# A minibinder against peptide deformylase, side chain by side chain

The surface we are looking at is a cleft with a largely hydrophobic interior, lined by loops with exposed backbone and bordered by prolines and acidic side chains. It belongs to peptide deformylase from Pediococcus pentosaceus, the enzyme that removes the formyl group from newly made proteins.

Here is the target: MIKMNDITRDGNPVLRKRAEKLTFPLDPKYLKVADEMMEYLKNSQDPAIAEKYHLRAGVGLAAPQIGLSIQMASVLVPGPDNTIDLEETLVNPVIVSQSVQIAALEEGEGCLSVDKDVPGYVPRHDRITVRYQTLDGEEKTIKLRDYPAIVCQHEIDHLKGTLFYDHINKENPLDIEDNAILIG

And here is our starting binder, 64 residues long: LKRILRRFKRFLDRKVKGLDFPSKQIVYMQQSNKFYQEWKRTGSAEAYGLYKIAQRLYRKLFRF

This is the structural model for those sequences.
């Protein structure tokens, strides 16, 4: 079971490496890692479990954030009325298409690996198409927009050694394109 | 409507003050679900606005 102490924090070199692409069939240890990553997200979003184990609520987790420099990331985006808008573990993900339209979370972004709040807009593409492999090696393509697209771009950045605050304008953190969509 | 939304946000801010993150999750989840269901049932612009405030505060708790 992944806990808060298992989360790699900013300053650790693993978060700045380009993660290694995985080959198929996956080593069984990586299947176990995938299960544990999604389990963390589910546990963190269950208030009873999160309280018991002192978990911070998460919608995405990349393997470098648990100390593994491999191209694997899990996303769990809750929808309204206890539904799930997106539940996926992405192996070797690549953004193959992206909108010119920019979007950002109005409240900024946070990261399980960055303990301090870093205010400012993180400019993202409003729409993306992601090509990835499933845990059994099937290639899939998914089109995402708005909040789920922002979550996936954040996680894919981790696989490239990029942290969210790298995108924030350091002199003017609220500087963003005039036509950007601010997502609340 | 704007006055009602601001009052609701202040109410939620006060209600969660001093709570740990999992307890804040419960408050925001319940309020988000309540007003989403009310909006679905009625089409009320007020209910939709209250839902969006609760959803925004809920999402603010999330890390990536």
């Amino acid at each position: 079971m992944i806990k808060m102490n298992d989360i790699t924090r900013d300053g650790n070199p693993v978060l700045r490496k380009r993660a290694e692409k995985l080959t198929f069939p996956l080593d069984p240890k990586y299947l176990k890692v995938a299960d544990e990553m999604m389990e963390y997200l589910k546990n963190s979003q269950d208030p009873a479990i999160a309280e018991k184990y002192h978990l911070r609520a998460g919608v995405g987790l990349a393997a470098p954030q648990i100390g593994l420099s491999i191209q694997m990331a899990s996303v769990l985006v809750p929808g309204p009325d206890n539904t799930i808008d997106l539940e996926e573990t992405l192996v070797n993900p690549v953004i193959v298409s992206q909108s010119v339209q920019i979007a950002a979370l109005e409240e900024g972004e946070g990261c399980l690996s960055v303990d301090k709040d870093v205010p400012g807009y993180v400019p993202r593409h409003d729409r993306i198409t992601v090509r990835y492999q499933t845990l059994d090696g099937e290639e899939k393509t998914i089109k995402l927009r708005d909040y789920p697209a922002i979550v996936c771009q954040h996680e894919i950045d981790h696989l490239k050694g990029t942290l969210f605050y790298d995108h924030i304008n350091k002199e003017n953190p609220l500087d963003i394109e005039d036509n950007a969509i601010l997502i609340g | 409507l704007k006055r009602i939304l601001r009052r609701f946000k202040r109410f939620l801010d006060r209600k969660v003050k001093g709570l740990d993150f999992p307890s804040k999750q419960i408050v925001y989840m319940q309020q988000s679900n309540k007003f989403y269901q009310e909006w679905k049932r009625t089409g009320s612009a007020e209910a939709y606005g209250l839902y969006k405030i609760a959803q925004r505060l809920y999402r603010k708790l999330f890390r990536f």

The binder lays its second and third helices along the rim and puts its C-terminal tail into the cleft. We compare each variant with the incumbent, the best design so far, and replacements carry forward only when their variant takes over. Every structure and effect here is a model's prediction, untested by experiment.

## The tail and the helices beside it

We begin in the tail with F62M, which is predicted to bind slightly better. The phenylalanine lies against the target's Gln45, Ala57, Val59 and Pro78, while methionine keeps only Ala57 and Val59. Fewer contacts hardly explain a gain, though a flexible, unbranched chain may settle more easily here. This variant becomes the incumbent.

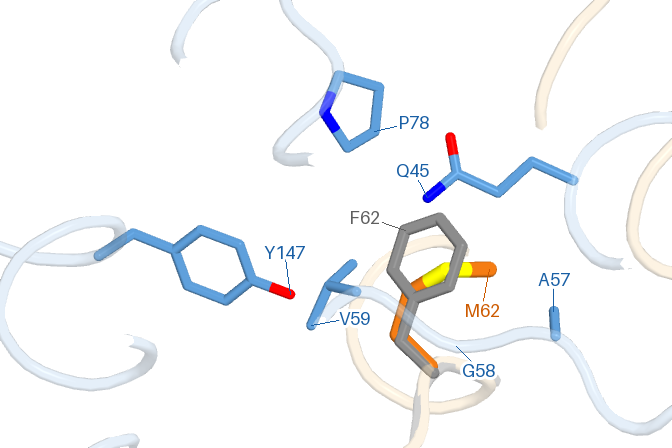
F62M, with the old side chain gray, the new one orange, and target residues including Ala57, Val59 and Pro78 blue. The close-ups each come from a single predicted structure, whose polar contacts are dashed; the text follows the consensus of the predictions, so the two can differ.

Next comes Q25F/R59L/R63S, and predicted binding is far worse. In the tail, serine keeps the backbone hydrogen bonds of Arg63 but loses its salt bridge to the target's Asp117. On helix 2, phenylalanine cannot reproduce the hydrogen bond from Gln25 to the backbone of target Ser44. On helix 3, Leu59 still meets target Tyr147. Either lost polar link could be costly, but we cannot separate them.

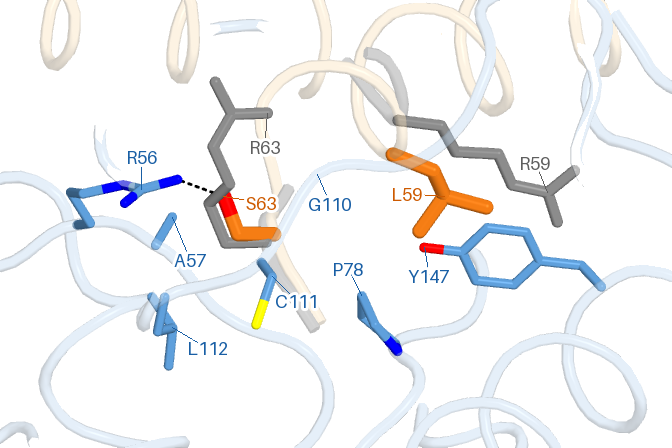
R63S and R59L, with target Arg56, Cys111, Leu112 and Tyr147.

S23Y leaves predicted binding about the same. The binder's Ser23, on helix 2, has no lasting partner, whereas tyrosine reaches the target's Glu51. Meanwhile the backbone of binder Leu61 loses its hydrogen bond to target Arg56, so gain and loss may cancel.

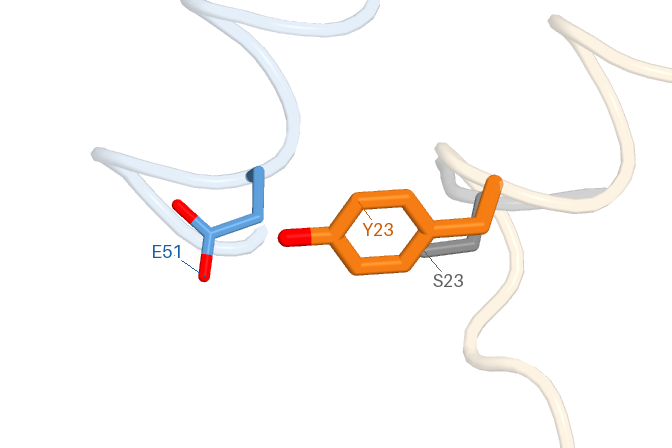
S23Y beside the target's Glu51.

With P22Y/Y36F/M62V, the design is predicted to bind far worse. Pro22, early in the binder's helix 2, nestles against target Pro47, Ala50 and Glu51. The much larger tyrosine instead meets target Met4, His54 and Arg56, and the whole binder shifts. Further along the helix, Phe36 trades target Pro80 for Asn82, while the tail's Val62 adds target Gly58. Losing the compact proline is a plausible cause, though it is not isolated.

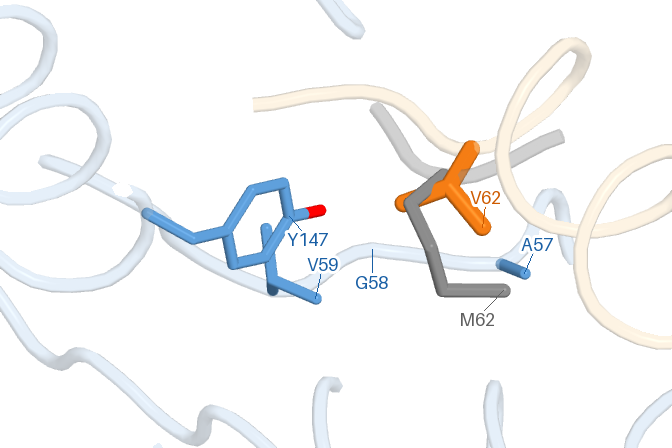
M62V among target Ala57, Gly58 and Val59.

## The acidic rim and the inner pocket

R56K, on helix 3, makes no appreciable difference to predicted binding. The binder's Arg56 forms salt bridges with target Glu106 and Glu107. Lysine keeps the first and still rests against target Glu107 and Gly184, suggesting that either positive side chain suits this patch.

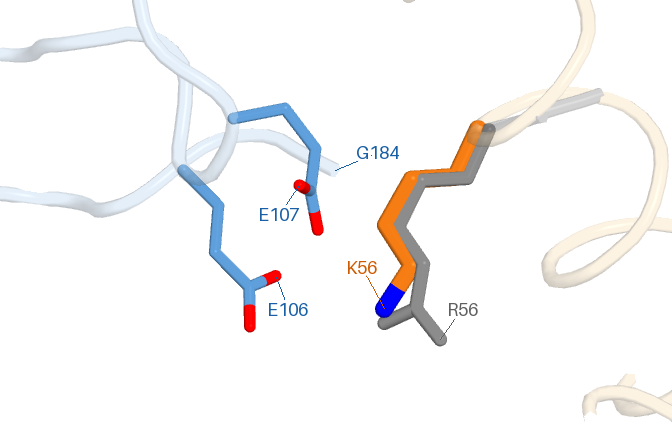
R56K with target Glu106, Glu107 and Gly184.

Now take S23Y/R56K/Y58W, which is predicted to bind worse. The binder's Tyr23 hydrogen-bonds to target Glu51, and Lys56 behaves as before. On helix 3, Tyr58 only grazes target Pro78, whereas tryptophan lies against both Pro78 and Val59. Elsewhere, the binder loses contacts with the target's Pro80, Asp81 and Asn82. The first two replacements are neutral alone, so the cost may come from the tryptophan in this setting or from the combination.

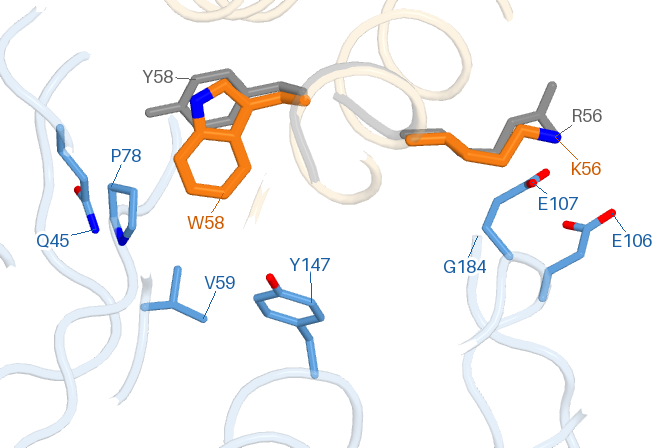
R56K and Y58W, with target Val59, Pro78, Glu106 and Glu107.

For Q37R, on helix 2, the prediction is slightly better binding. Glutamine offers the target's Asp81 a hydrogen bond, and arginine turns that into a salt bridge while still lying against it. Pairing opposite charges probably supplies the small gain. The incumbent now carries F62M/Q37R.

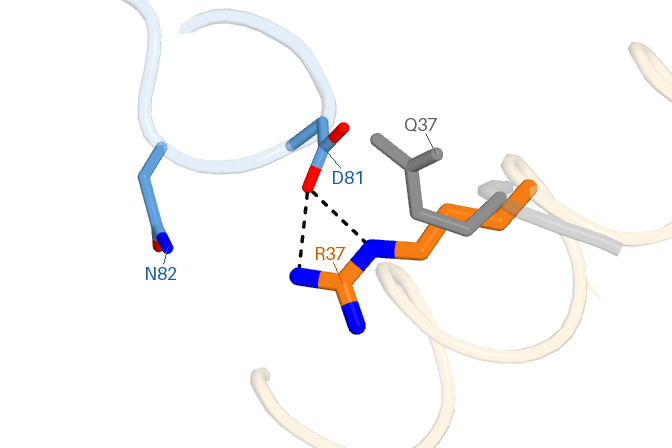
Q37R beside target Asp81 and Asn82.

At the tip of the tail, F64I is predicted to bind about as well as the incumbent. Phe64 sits in a pocket formed by the target's Val59, Leu105, Ile150, Val151 and His154. Isoleucine gives up Leu105 and Ile150 and picks up target Glu109. Its backbone still bonds to target Gly110, but no longer to Gln65 or Leu112. The contacts do not explain why this costs so little.

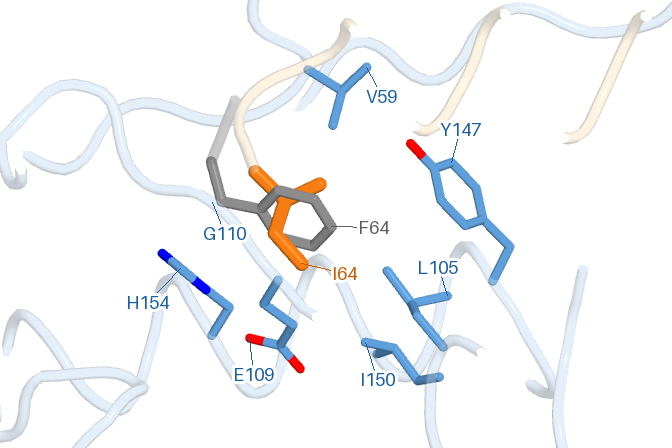
F64I amid target Val59, Leu105, Ile150 and His154.

R56K returns on the new incumbent, and predicted binding is again essentially unchanged. This time lysine keeps the salt bridges to both target Glu106 and Glu107, although binder Arg59 loses its hydrogen bond to the backbone of target Gly184. Charge seems to matter more here than shape.

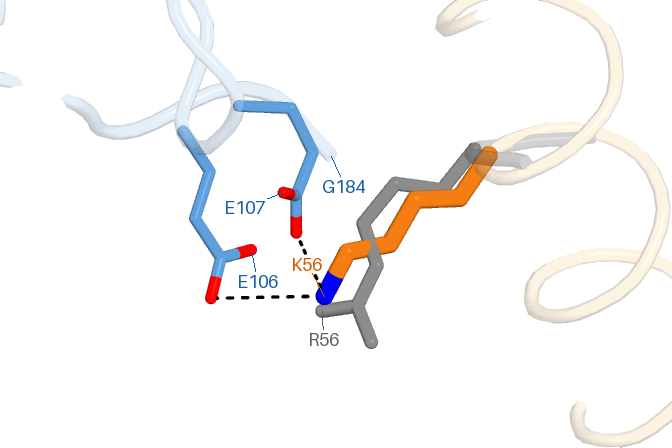
R56K facing target Glu106, Glu107 and Gly184.

R37H also comes out level in predicted binding. Histidine exchanges the salt bridge to target Asp81 for a hydrogen bond, and nearby binder Asn33 loses its hydrogen bonds to target Asp81 and Asn82. That tempers our reading of arginine: a full positive charge is apparently only one way to suit this spot. Arg37 stays.

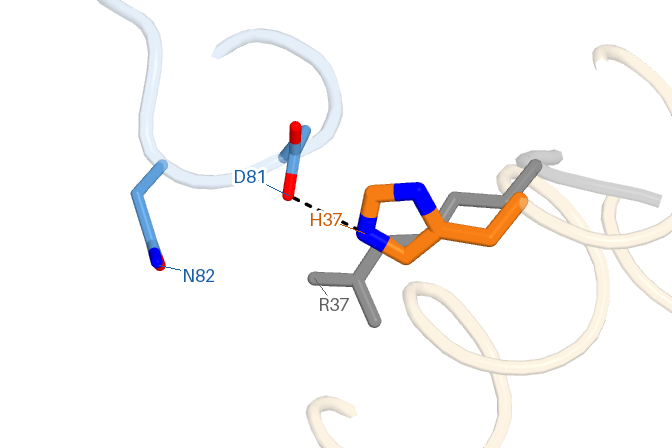
R37H next to target Asp81 and Asn82.

## The helical faces and the cleft

The variant F35Y/I53L/Y58W is predicted to bind worse. Binder positions 35 and 53, on helices 2 and 3, make no persistent contact with the target before or after. Trp58 again reaches target Val59 and Pro78, while hydrogen bonds to target Ser44, Arg56 and Asn82 disappear. The other two replacements might alter how the helices sit together, but we cannot assign the loss to any one change.

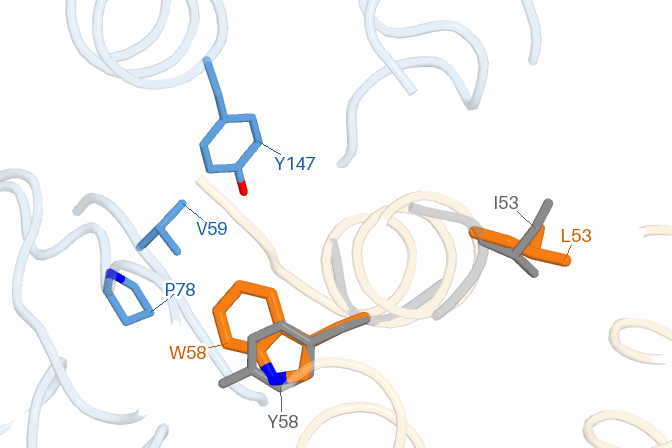
Y58W and I53L, with target Val59, Pro78 and Tyr147.

Q25T/I26R/R56N gives worse predicted binding too. On helix 2, Arg26 keeps isoleucine's contact with target Pro47 and adds a salt bridge to Glu51. But the shorter Thr25 loses the bond to target Ser44, and the neutral Asn56 gives up both target glutamates, bonding to the backbone of Gly184 instead. Those losses plausibly outweigh the new charge pair.

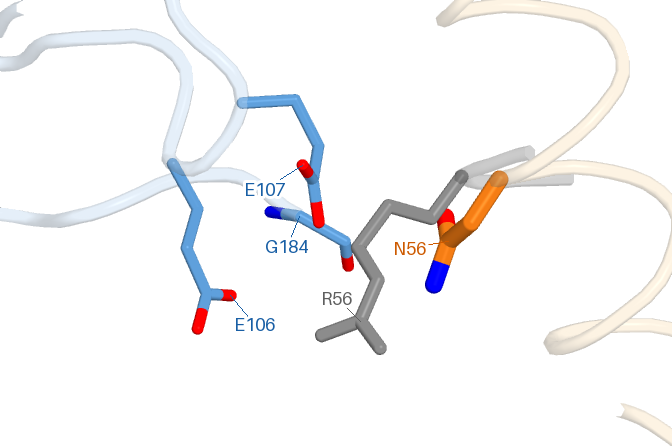
R56N near target Glu106, Glu107 and Gly184.

With Q25Y/R37N/M62V, we again have a design predicted to bind worse. The binder's Tyr25 stays against target Ala57 but lacks the bond to Ser44. Its Asn37 offers target Asp81 a hydrogen bond in place of the salt bridge, and the short, branched Val62 loses target Gln45 and Ala57. Each position gives something up, so the cost may be shared.

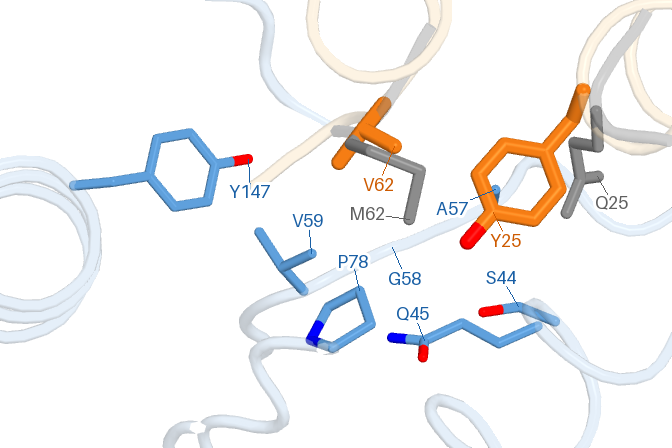
M62V and Q25Y, with target Ser44, Gln45, Ala57 and Val59.

F64Q has little effect on predicted binding. Of the ring's pocket partners, glutamine retains target Leu105 and His154, and its amide adds a hydrogen bond to the backbone of Gly110. That bond may offset the lost hydrophobic contact. Notice that binder Arg63 also loses its salt bridge to target Asp117, so that pairing appears dispensable here.

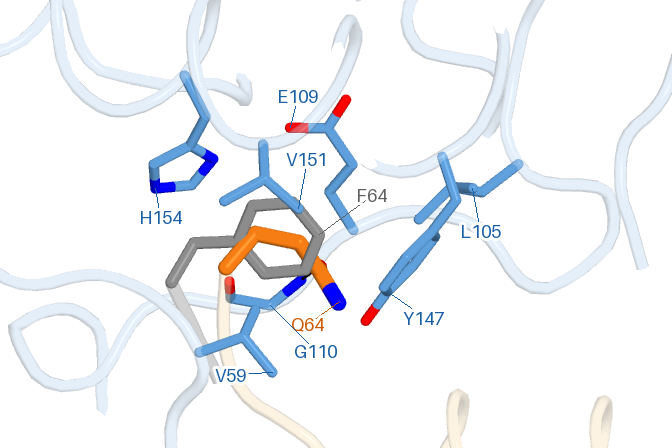
F64Q with target Leu105, Gly110 and His154.

D20S/I26Q/Y58W is predicted to bind better. In the loop before helix 2, the binder's Asp20 holds a negative charge close to target Glu51, and serine replaces that repulsion with a hydrogen bond. Gln26 rests on target Pro47 as isoleucine does, and Trp58 covers target Val59 and Pro78. Since the tryptophan also appears in two poorer variants, charge relief is an attractive explanation, though nothing isolates it. All three replacements join the incumbent.

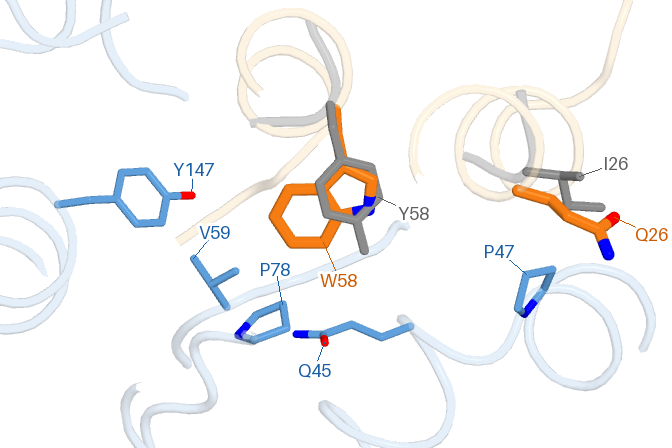
Y58W and I26Q, with target Pro47, Val59 and Pro78.

## The pocket walls and the outer edge

For Q26F/R59Y/F64N, predicted binding is far worse. The binder's Phe26 stays on target Pro47, and Tyr59 moves its hydrogen bond from the backbone of target Gly184 to that of Pro78. Asn64 keeps its backbone bonds, but its small polar side chain holds on to only His154 in the target's pocket. An underfilled pocket may contribute, yet glutamine is tolerated there, so the loss of binder Arg59 may matter too.

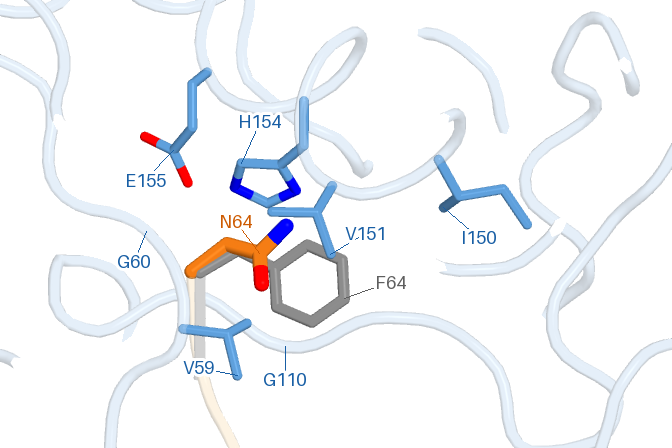
F64N amid target Val59, Ile150, Val151 and His154.

S23Y, tried on this incumbent, is predicted to bind no better and no worse. Serine only brushes target Glu51, while tyrosine lies against both Glu51 and Pro47. Extra contact at this edge seems to buy little.

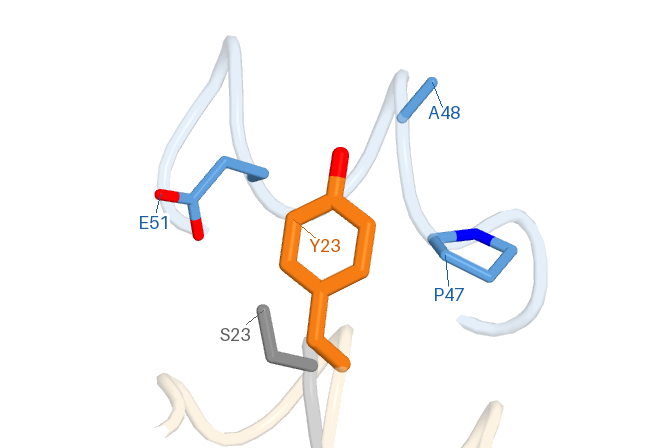
S23Y beside target Pro47, Ala48 and Glu51.

Q25N/R59F/R63W yields a design predicted to bind far worse. The binder's Asn25, one carbon shorter than glutamine, misses target Ser44, and Phe59 leaves target Tyr147 and Gly184 for Pro78. Trp63 keeps the backbone bonds but cannot form the salt bridge to target Asp117. The binder shifts, separating its Ser20 from target Glu51 and its Pro22 from target Pro47 and Ala50. Together, the three original side chains may help hold it in register.

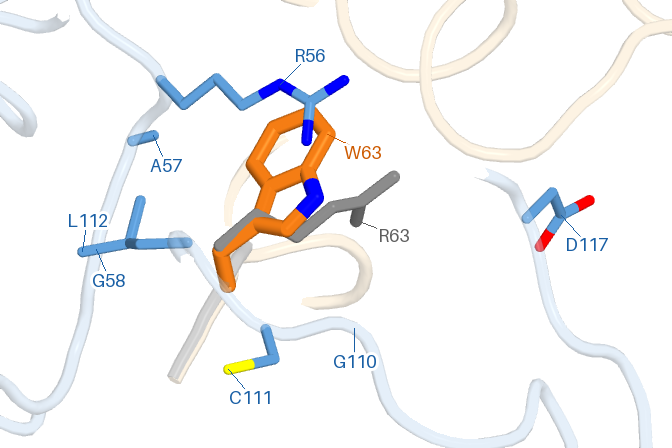
R63W among target Arg56, Cys111, Leu112 and Asp117.

## The whole interface

The best design overall carries D20S/I26Q/Q37R/Y58W/F62M. It is predicted to bind far better than the start, and its interface is modelled with confidence.

Here is its sequence: LKRILRRFKRFLDRKVKGLSFPSKQQVYMQQSNKFYREWKRTGSAEAYGLYKIAQRLWRKLMRF

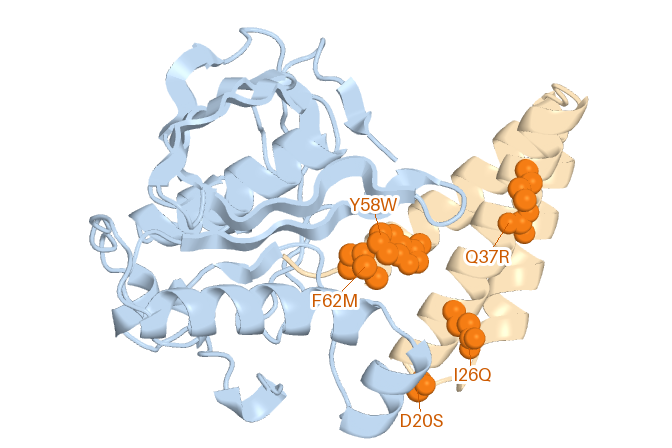
The final complex, with the target pale blue, the binder pale orange, and side chains that differ from the start as orange spheres.

So what does this target want? In the cleft, the predictions favor a tail whose backbone hydrogen-bonds to target Ala57, Val59, Gly110 and Leu112. Methionine has a slight edge over phenylalanine at binder position 62, and the best design keeps arginine at 63. Position 64 accepts phenylalanine, isoleucine or glutamine.

Along the rim, they favor side chains that complement the target's acids: arginine or histidine at binder position 37, arginine or lysine at 56, and probably a neutral hydrogen-bonding residue at 20. Serine there succeeds together with the binder's Gln26 and Trp58, so their individual worth remains open.

They also favor keeping the binder's compact Pro22 and its long, polar Gln25 and Arg59. Every variant that replaces one of these or Arg63 is predicted to bind worse, although always alongside other replacements. What they discourage is giving up several well-placed interactions at once in exchange for bulk or extra surface contact.